Designing a minibinder against MinC

The surface covered by this binder was a stretch of beta strands, bordered by loops and helical segments near the end of the target's chain. It belonged to the probable septum site-determining protein MinC from Lysinibacillus sphaericus.

Target sequence: MKKQLVNMKGTKDGFVLRLDDQCAYSDLVEELKKKVLEGGIDGKVDVQLYLGYRYCTDEQIDELIHIVQETEQLIVASVQSEVLTVHESNQKMIESQQDTYLGVVRSGQILRSSGDIIIVGNVNPNGRVEAGGNVYVLGKLKGIVHAGVQGNKEAIIAASQFEATHIMIADQVEAMSDEHVKEINQAEMTCAFIGYDGRITYDQIHALKNIRPLLNVSKGGS

Starting binder, 73 residues: GYEIFEDIIKDEDGKEYKVRVKYPKGSALLLFLILLIIFEKELLKEFIKEIKKLGSPQKAFEKVVELFLNKYN

This is the structural model for those sequences.
Amino acid sequence: MKKQLVNMKGTKDGFVLRLDDQCAYSDLVEELKKKVLEGGIDGKVDVQLYLGYRYCTDEQIDELIHIVQETEQLIVASVQSEVLTVHESNQKMIESQQDTYLGVVRSGQILRSSGDIIIVGNVNPNGRVEAGGNVYVLGKLKGIVHAGVQGNKEAIIAASQFEATHIMIADQVEAMSDEHVKEINQAEMTCAFIGYDGRITYDQIHALKNIRPLLNVSKGGS
Amino acid sequence: GYEIFEDIIKDEDGKEYKVRVKYPKGSALLLFLILLIIFEKELLKEFIKEIKKLGSPQKAFEKVVELFLNKYN
């Protein structure tokens, strides 16, 4: 029997479109076009595109997504691959390892955590920090910072000195000018949080007593 | 449960104090406050003063945090 290069499988989490990772890319593309055009699906269906161990460039991934979505019956909700580039591997290792970071976040460097992140050092201009929870910087925060990246509006950002160019909490964004930084991040030990008006608000770290109940954790959590 | 922060700190005369402080597991805020006290000169001075007074780094940490948060309301 001839091997199927494209196989669609239903799971409890939705559909997975499995692509053969051993054939030539051009053969995969040709078979994928044929499979998608067979149709037979009423309405739009989300699928995960599974590449297996085939390395695909970003352009190739975009091409595959375009082919799958061409009939507007399938929507690629995610792309999964068993293969990472060296760049992607370095980013994943940084993300998975960085709850506490000792050092400088340099220009072009990105620190990511799915939870909170504590930085003991400076975040230089064009350095970037992204956390699923809170961000704490014991040093000068000059770069780009995003707390609550998955939508946690209760996330906070705290720093010894607040000189960030962009401050983001959940879906709220504030871009800072030099004059704006001077007027807003005046004092040491500043925190940022989403206030009652839904906008990013700044206060001294002492306000965390009211925002986050620090002294209540000892009885219940331990 | 708890996580434990351990460090050796020095006063201005170079005398060493072994610090062992428990804080609730997953409390990045309390860990940040521990680090802030250790790295900020005035807070470190108060922390060592309270260690000498209370004989316990744990009690000293809790006292300094309380005083810091209340003093700067």
């Amino acid at each position: 029997m001839k091997k199927q290069l494209v196989n669609m499988k239903g799971t409890k989490d939705g559909f997975v479109l499995r692509l053969d990772d051993q054939c030539a890319y051009s053969d995969l593309v040709e078979e994928l076009k044929k499979k998608v055009l067979e149709g037979g699906i009423d309405g739009k269906v989300d699928v995960q595109l599974y590449l297996g161990y085939r390395y695909c460039t970003d352009e190739q991934i975009d091409e595959l997504i375009h082919i799958v979505q061409e009939t507007e019956q399938l929507i690629v909700a995610s792309v999964q691959s068993e293969v990472l580039t060296v760049h992607e591997s370095n980013q994943k290792m940084i993300e998975s390892q960085q709850d506490t970071y000792l050092g400088v976040v340099r220009s072009g460097q990105i620190l990511r955590s799915s939870g909170d992140i504590i930085i003991v050092g400076n975040v230089n201009p064009n350095g970037r920090v992204e956390a699923g929870g809170n961000v704490y910087v014991l040093g000068k925060l000059k770069g780009i910072v995003h707390a609550g990246v998955q939508g946690n509006k209760e996330a906070i950002i705290a720093a010894s000195q607040f000189e960030a160019t962009h401050i983001m909490i959940a879906d709220q964004v504030e871009a800072m000018s030099d004059e704006h930084v001077k007027e807003i991040n005046q004092a040491e030990m500043t925190c940022a949080f989403i206030g009652y008006d839904g906008r990013i608000t700044y206060d001294q770290i002492h306000a965390l007593k009211n925002i986050r109940p620090l002294l209540n954790v000892s009885k219940g959590g331990s | 449960g708890y996580e434990i922060f351990e460090d050796i700190i020095k006063d201005e005369d170079g005398k060493e104090y072994k610090v062992r402080v428990k804080y609730p597991k997953g409390s990045a805020l309390l860990l940040f406050l521990i680090l802030l006290i250790i790295f900020e000169k005035e807070l470190l001075k108060e922390f060592i003063k309270e260690i000498k007074k209370l004989g316990s780094p744990q009690k000293a940490f809790e006292k300094v945090v309380e005083l810091f948060l209340n003093k700067y309301n």

All structures and effects on binding came from computation, with nothing measured in the lab. A script chose the mutations, always in the binder, and each mutant was built on and compared with the incumbent, the best design so far. The starting design could not be reliably placed on MinC.

1. Taken as a set, G1L, F32Y, L36W and F68L appeared neutral for predicted binding. Helix 1 gained aromatic bulk and helix 3 lost a ring, but the binder's placement stayed uncertain, leaving no contacts to interpret.

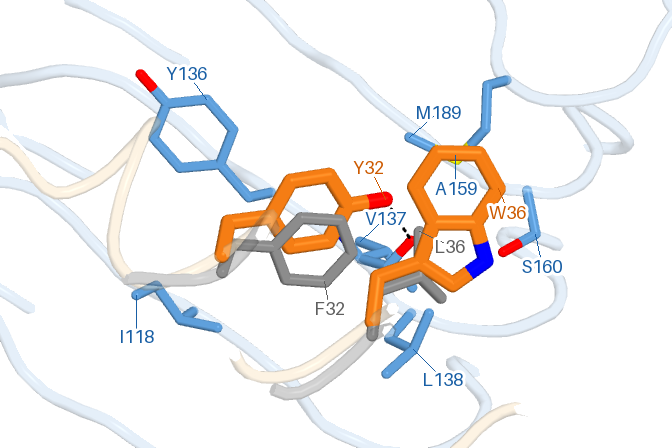
F32Y and L36W near MinC Y136, L138 and M189, with old side chains gray, new ones orange and target residues blue. Dashes in these pictures mark polar contacts in a single prediction; only those that persist from model to model count as bonds in the text.

2. The thing to know about G1S, L69M, N70Q and N73Q is that they left the predicted interaction about the same. These mild changes near the chain ends gave no trustworthy binding position either, so the starting design stayed.

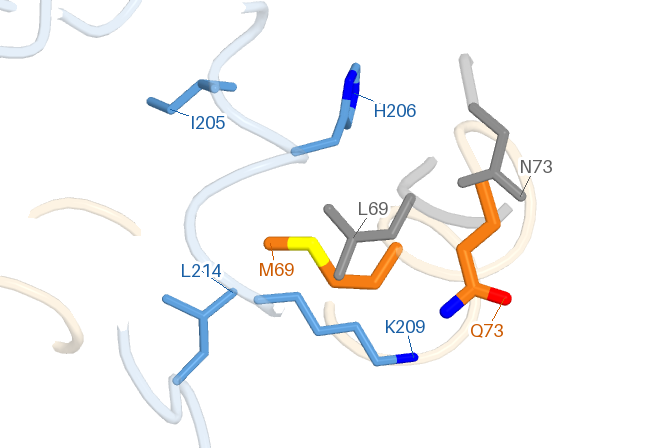
L69M and N73Q with MinC I205, H206, K209 and L214.

3. I'd call L69F a big winner for predicted binding. The binder now had a defined position, with the new ring on helix 3 resting against MinC H206, K209 and V217. Phenylalanine probably offered a broader, flatter face than leucine to the histidine ring and the lysine's hydrocarbon stem. This mutant became the incumbent.

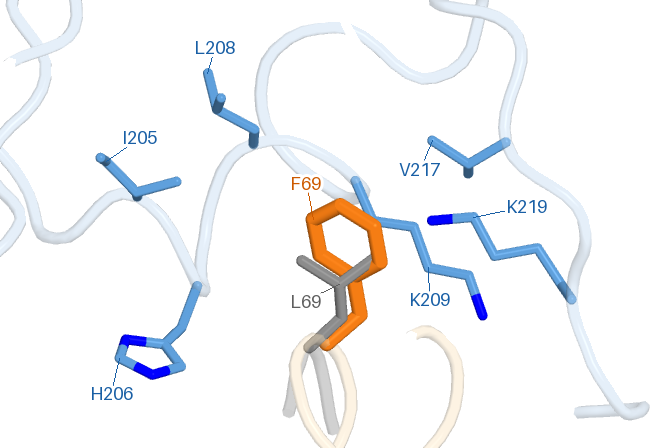
L69F with MinC H206, K209 and V217.

4. The binder bearing L29I, F32N, L35Y and E66S was predicted to engage MinC far less tightly than the incumbent, and lost its defined position. L29 had touched target Y136, L215 and V217, while F32 lay against target I118, Y136, L138 and I205. A small, polar asparagine plausibly suited that greasy patch poorly, though it was not tested alone.

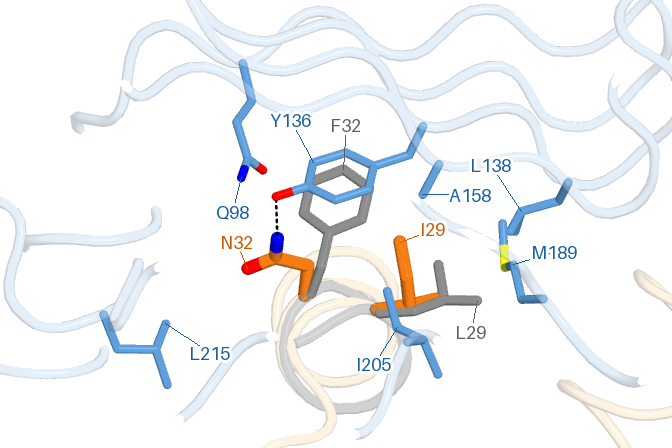
L29I and F32N with MinC Y136, L138, I205 and L215.

5. Against the incumbent, the E40D, F47Y and F69L mutant lost on predicted affinity. The restored leucine still met MinC H206 and K209 but traded V217 for L215 as the binder shifted. Position 40 kept its contact with target M189, and 47 stayed off the interface. Given mutant 3, losing the ring was the likeliest cause.

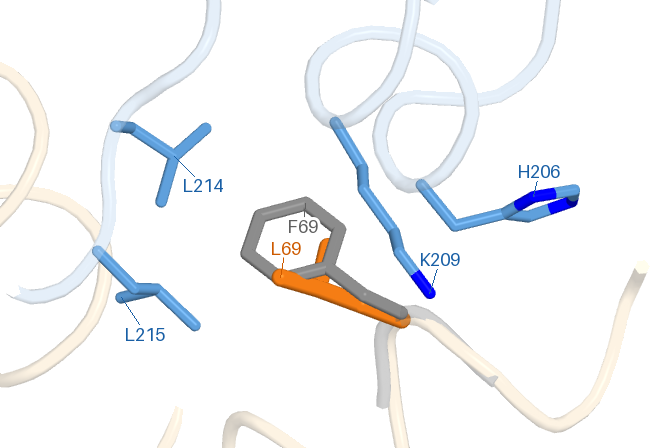
F69L with MinC H206, K209, L214 and L215.

6. With P24T, F32M, V65N and Y72L, modelled affinity seemed far lower, and no reliable placement remained. Two interface rings went at once: F32 from the hydrophobic strand patch, and Y72 from MinC H206. Their replacements may have covered those surfaces poorly, but the four effects could not be separated.

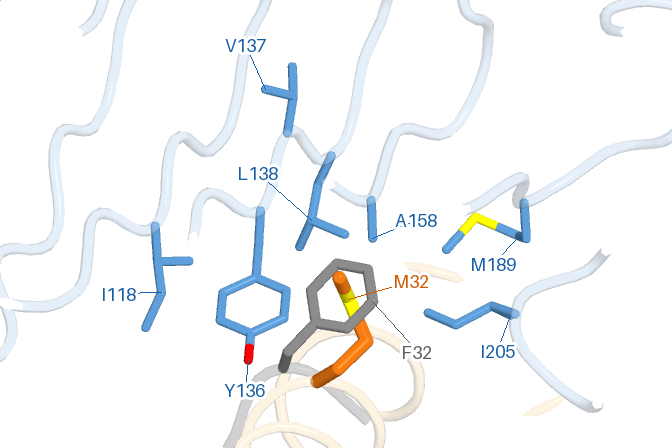
F32M with MinC I118, Y136, L138 and I205.

7. Taken together, E40D, F47Y and L67E appeared to favor predicted binding slightly. The shorter D40 only grazed MinC M189, and positions 47 and 67 made no lasting target contact before or after, so the contacts did not explain the gain. All three were carried forward.

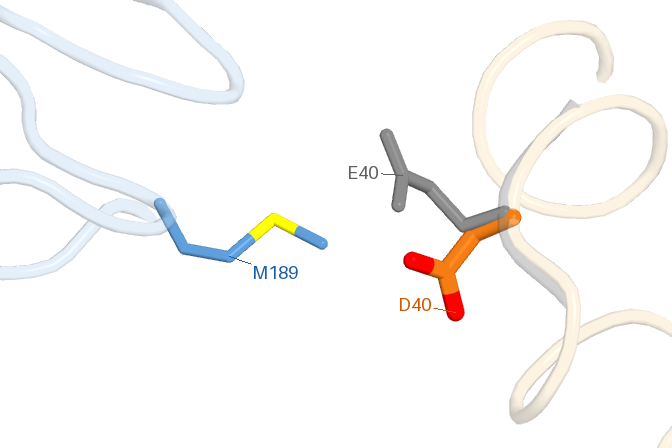
E40D with MinC M189.

8. The thing to know about G26W, A28S and E42D is that they barely changed the predicted binding strength. In the loop before helix 1, G26 had skimmed MinC Q98 and K219, whereas W26 leaned on K219 and G220. The hydroxyl of S28 added a hydrogen bond to target D116, and position 42 stayed clear of MinC. Despite the added contacts, the incumbent stood.

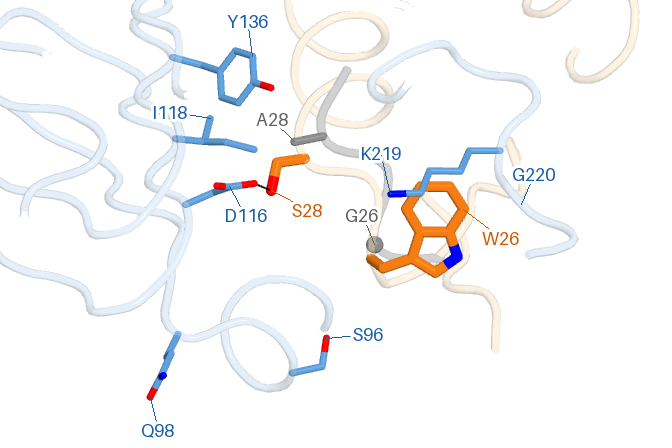
A28S and G26W with MinC D116, Y136, K219 and G220.

9. I'd call the L29Y, L36M, F68N and F69E combination a loser for predicted binding. The binder shifted, Y29 additionally reached MinC L208, and M36 kept the leucine's partners. E69 formed a salt bridge with target K209, but N68 gave up the ring's contacts with target I205 and H206. The new charge pair may not have repaid the loss of two phenylalanines.

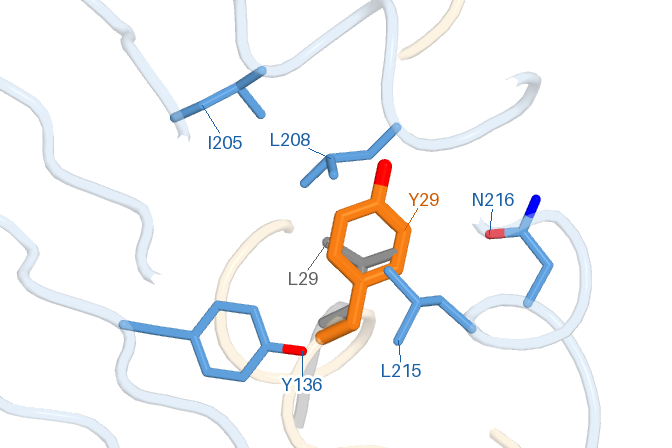
L29Y with MinC Y136, L208 and L215.

10. The binder bearing E3D, F39L and K71T was predicted to engage about as tightly as the incumbent, and was not kept. L39 only brushed MinC V120 and L138, where the ring had rested, and T71 lost target H206. The binder also moved, and new contacts through its Y2 and F5 may have compensated.

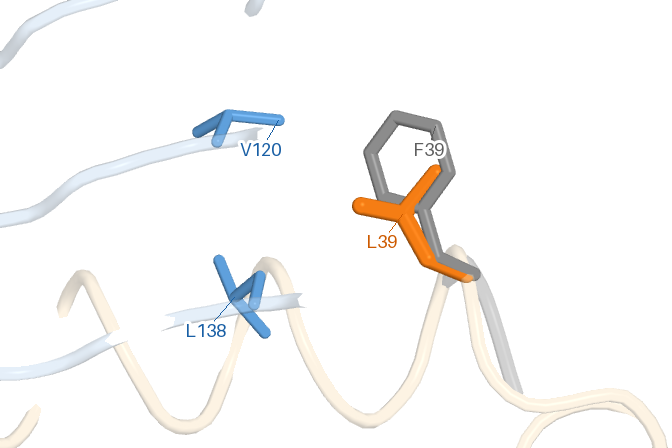
F39L with MinC V120 and L138.

11. Against the incumbent, G26W alone lost heavily on predicted affinity. The tryptophan lay against MinC N216 and S218, its backbone hydrogen-bonded to target S96, and the binder shifted. Since mutant 8 had tolerated the same mutation, its effect apparently depended on the accompanying changes.

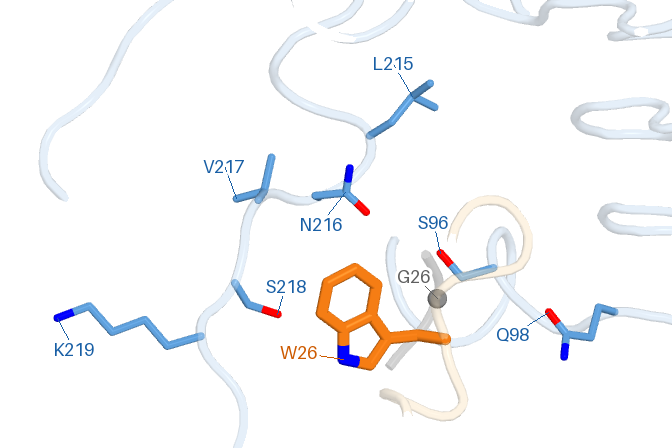
G26W with MinC S96, N216 and S218.

12. With G26W, A28S, L44K and E50A, computed affinity seemed higher, and all four entered the incumbent. W26 now rested on MinC V217 and S218. S28 hydrogen-bonded to target Q98 and D116, which alanine had simply touched, perhaps steadying the neighboring loop. Yet mutant 8 had the same pair and only tied, so the differences in helix 2 probably mattered too, although positions 44 and 50 had no persistent target contact.

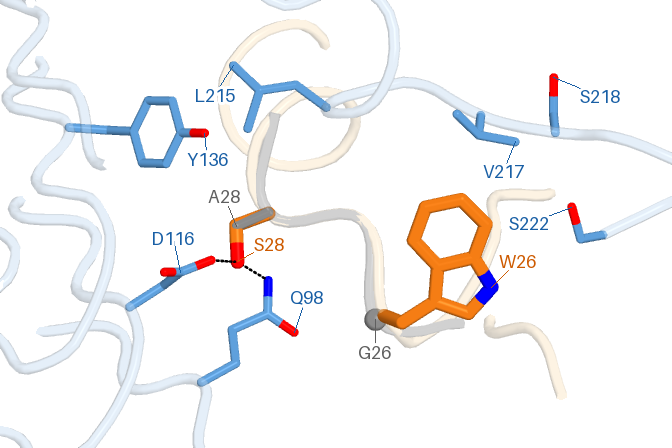
A28S and G26W with MinC Q98, D116, V217 and S218.

13. As a group, W26G, D40N, K52R and G55K appeared to disfavor predicted binding. Glycine surrendered the contacts with MinC V217 and S218, while the other three positions still had little or no contact. The binder shifted, and its F69, K71 and Y72 all came off target H206, a plausible source of the loss.

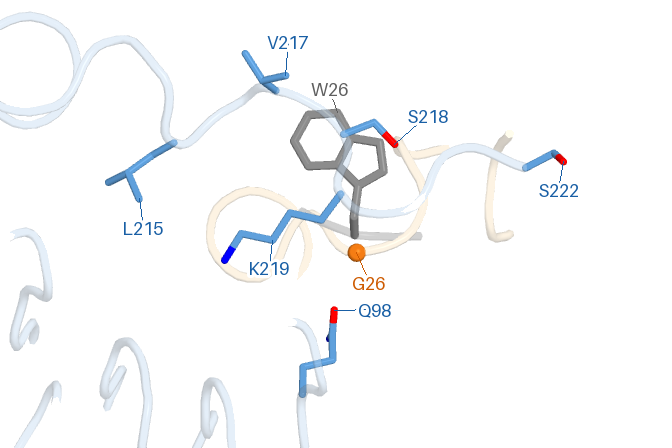
W26G with MinC Q98, V217, S218 and K219.

14. The thing to know about S28L, L29I, F69A and Y72L is that they greatly weakened the predicted interaction, leaving no dependable placement. Leucine could reproduce neither the side-chain hydrogen bonding of S28 nor that of Y72, which had bonded to MinC D203 and Q204. Alanine also removed the ring beside target H206 and K209. Any of these could have contributed.

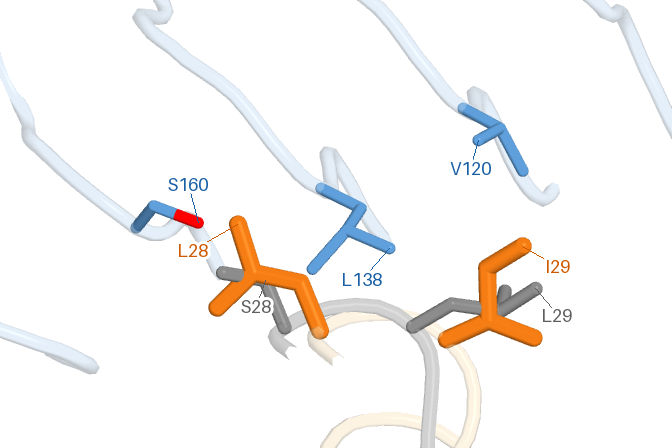
S28L and L29I with MinC V120, L138 and S160.

15. I'd call D40I a loser for predicted binding. The loop aspartate had only grazed MinC M189, whereas isoleucine settled against target L138. The binder moved, its L36 leaving target L138 and its W26 leaving target S218. The new hydrophobic contact seemingly came at the expense of existing ones.

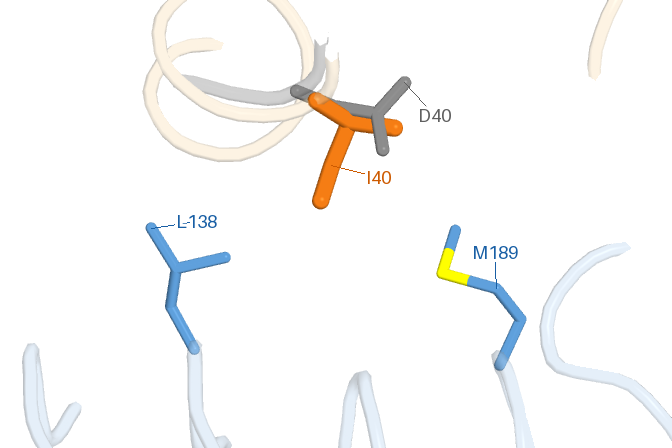
D40I with MinC L138 and M189.

16. The binder bearing W26G, F39N, D40N and K44A was predicted to engage less tightly than the incumbent. G26 made a backbone hydrogen bond to MinC Q98 but lost the tryptophan's packing. N39 kept target L138 but not V120, and the shifted binder's L36 left target M189. Reduced nonpolar contact was a reasonable explanation.

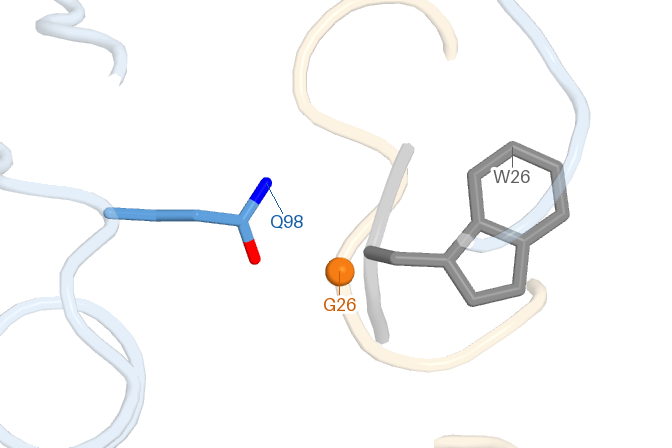
W26G with MinC Q98.

17. Against the incumbent, L29M lost slightly on predicted affinity. Methionine kept MinC Y136 but exchanged L215 for L208 and L214, while the binder's W26 lost target V217 and S218. The longer side chain may have disturbed the nearby loop's fit.

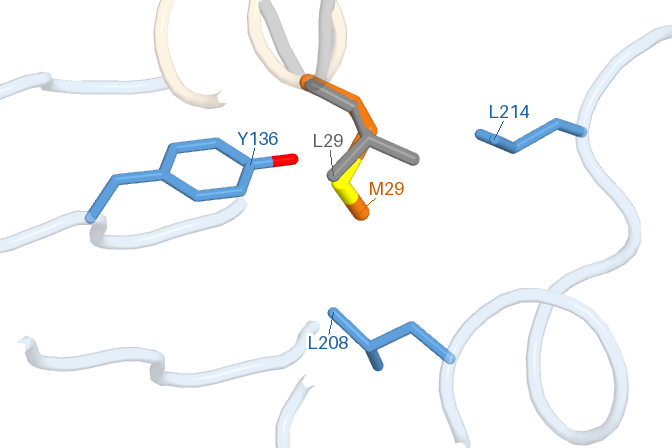
L29M with MinC Y136, L208 and L214.

The best design was mutant 12, carrying G26W, A28S, E40D, L44K, F47Y, E50A, L67E and L69F. Its predicted binding was far better than the start's, with moderate confidence in the modelled interface.

Final sequence: GYEIFEDIIKDEDGKEYKVRVKYPKWSSLLLFLILLIIFDKELKKEYIKAIKKLGSPQKAFEKVVEEFFNKYN

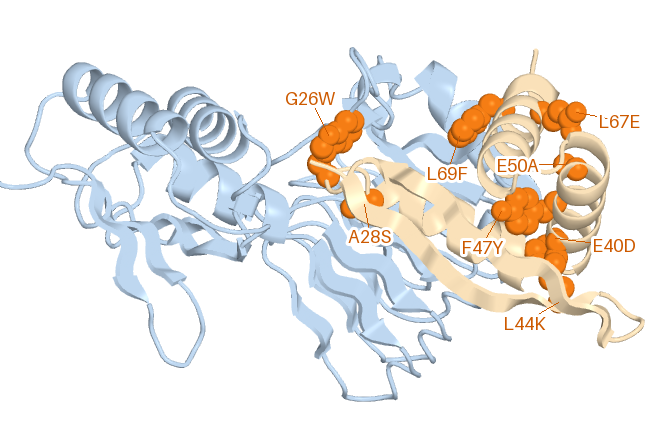
The final complex, with MinC pale blue, the binder pale orange and side chains that differ from the start as orange spheres.

So what did MinC want? The predictions favored a hydrophobic face on binder helix 1, with L29, L31, F32, L36 and F39 covering target I118, V120, Y136 and L138. On helix 3 they favored aromatic rings at 68, 69 and 72 around target H206, though only phenylalanine at 69 was tested alone. At the edge, they favored a small hydrogen-bonding serine at 28 facing target Q98 and D116, and tryptophan at 26 only in the right company.

The predictions argued against introducing that tryptophan by itself, against isoleucine at 40 and, mildly, against methionine at 29. Above all, they favored keeping the rings at 32, 68, 69 and 72: once the binder had a defined position, every mutant that removed one fared worse.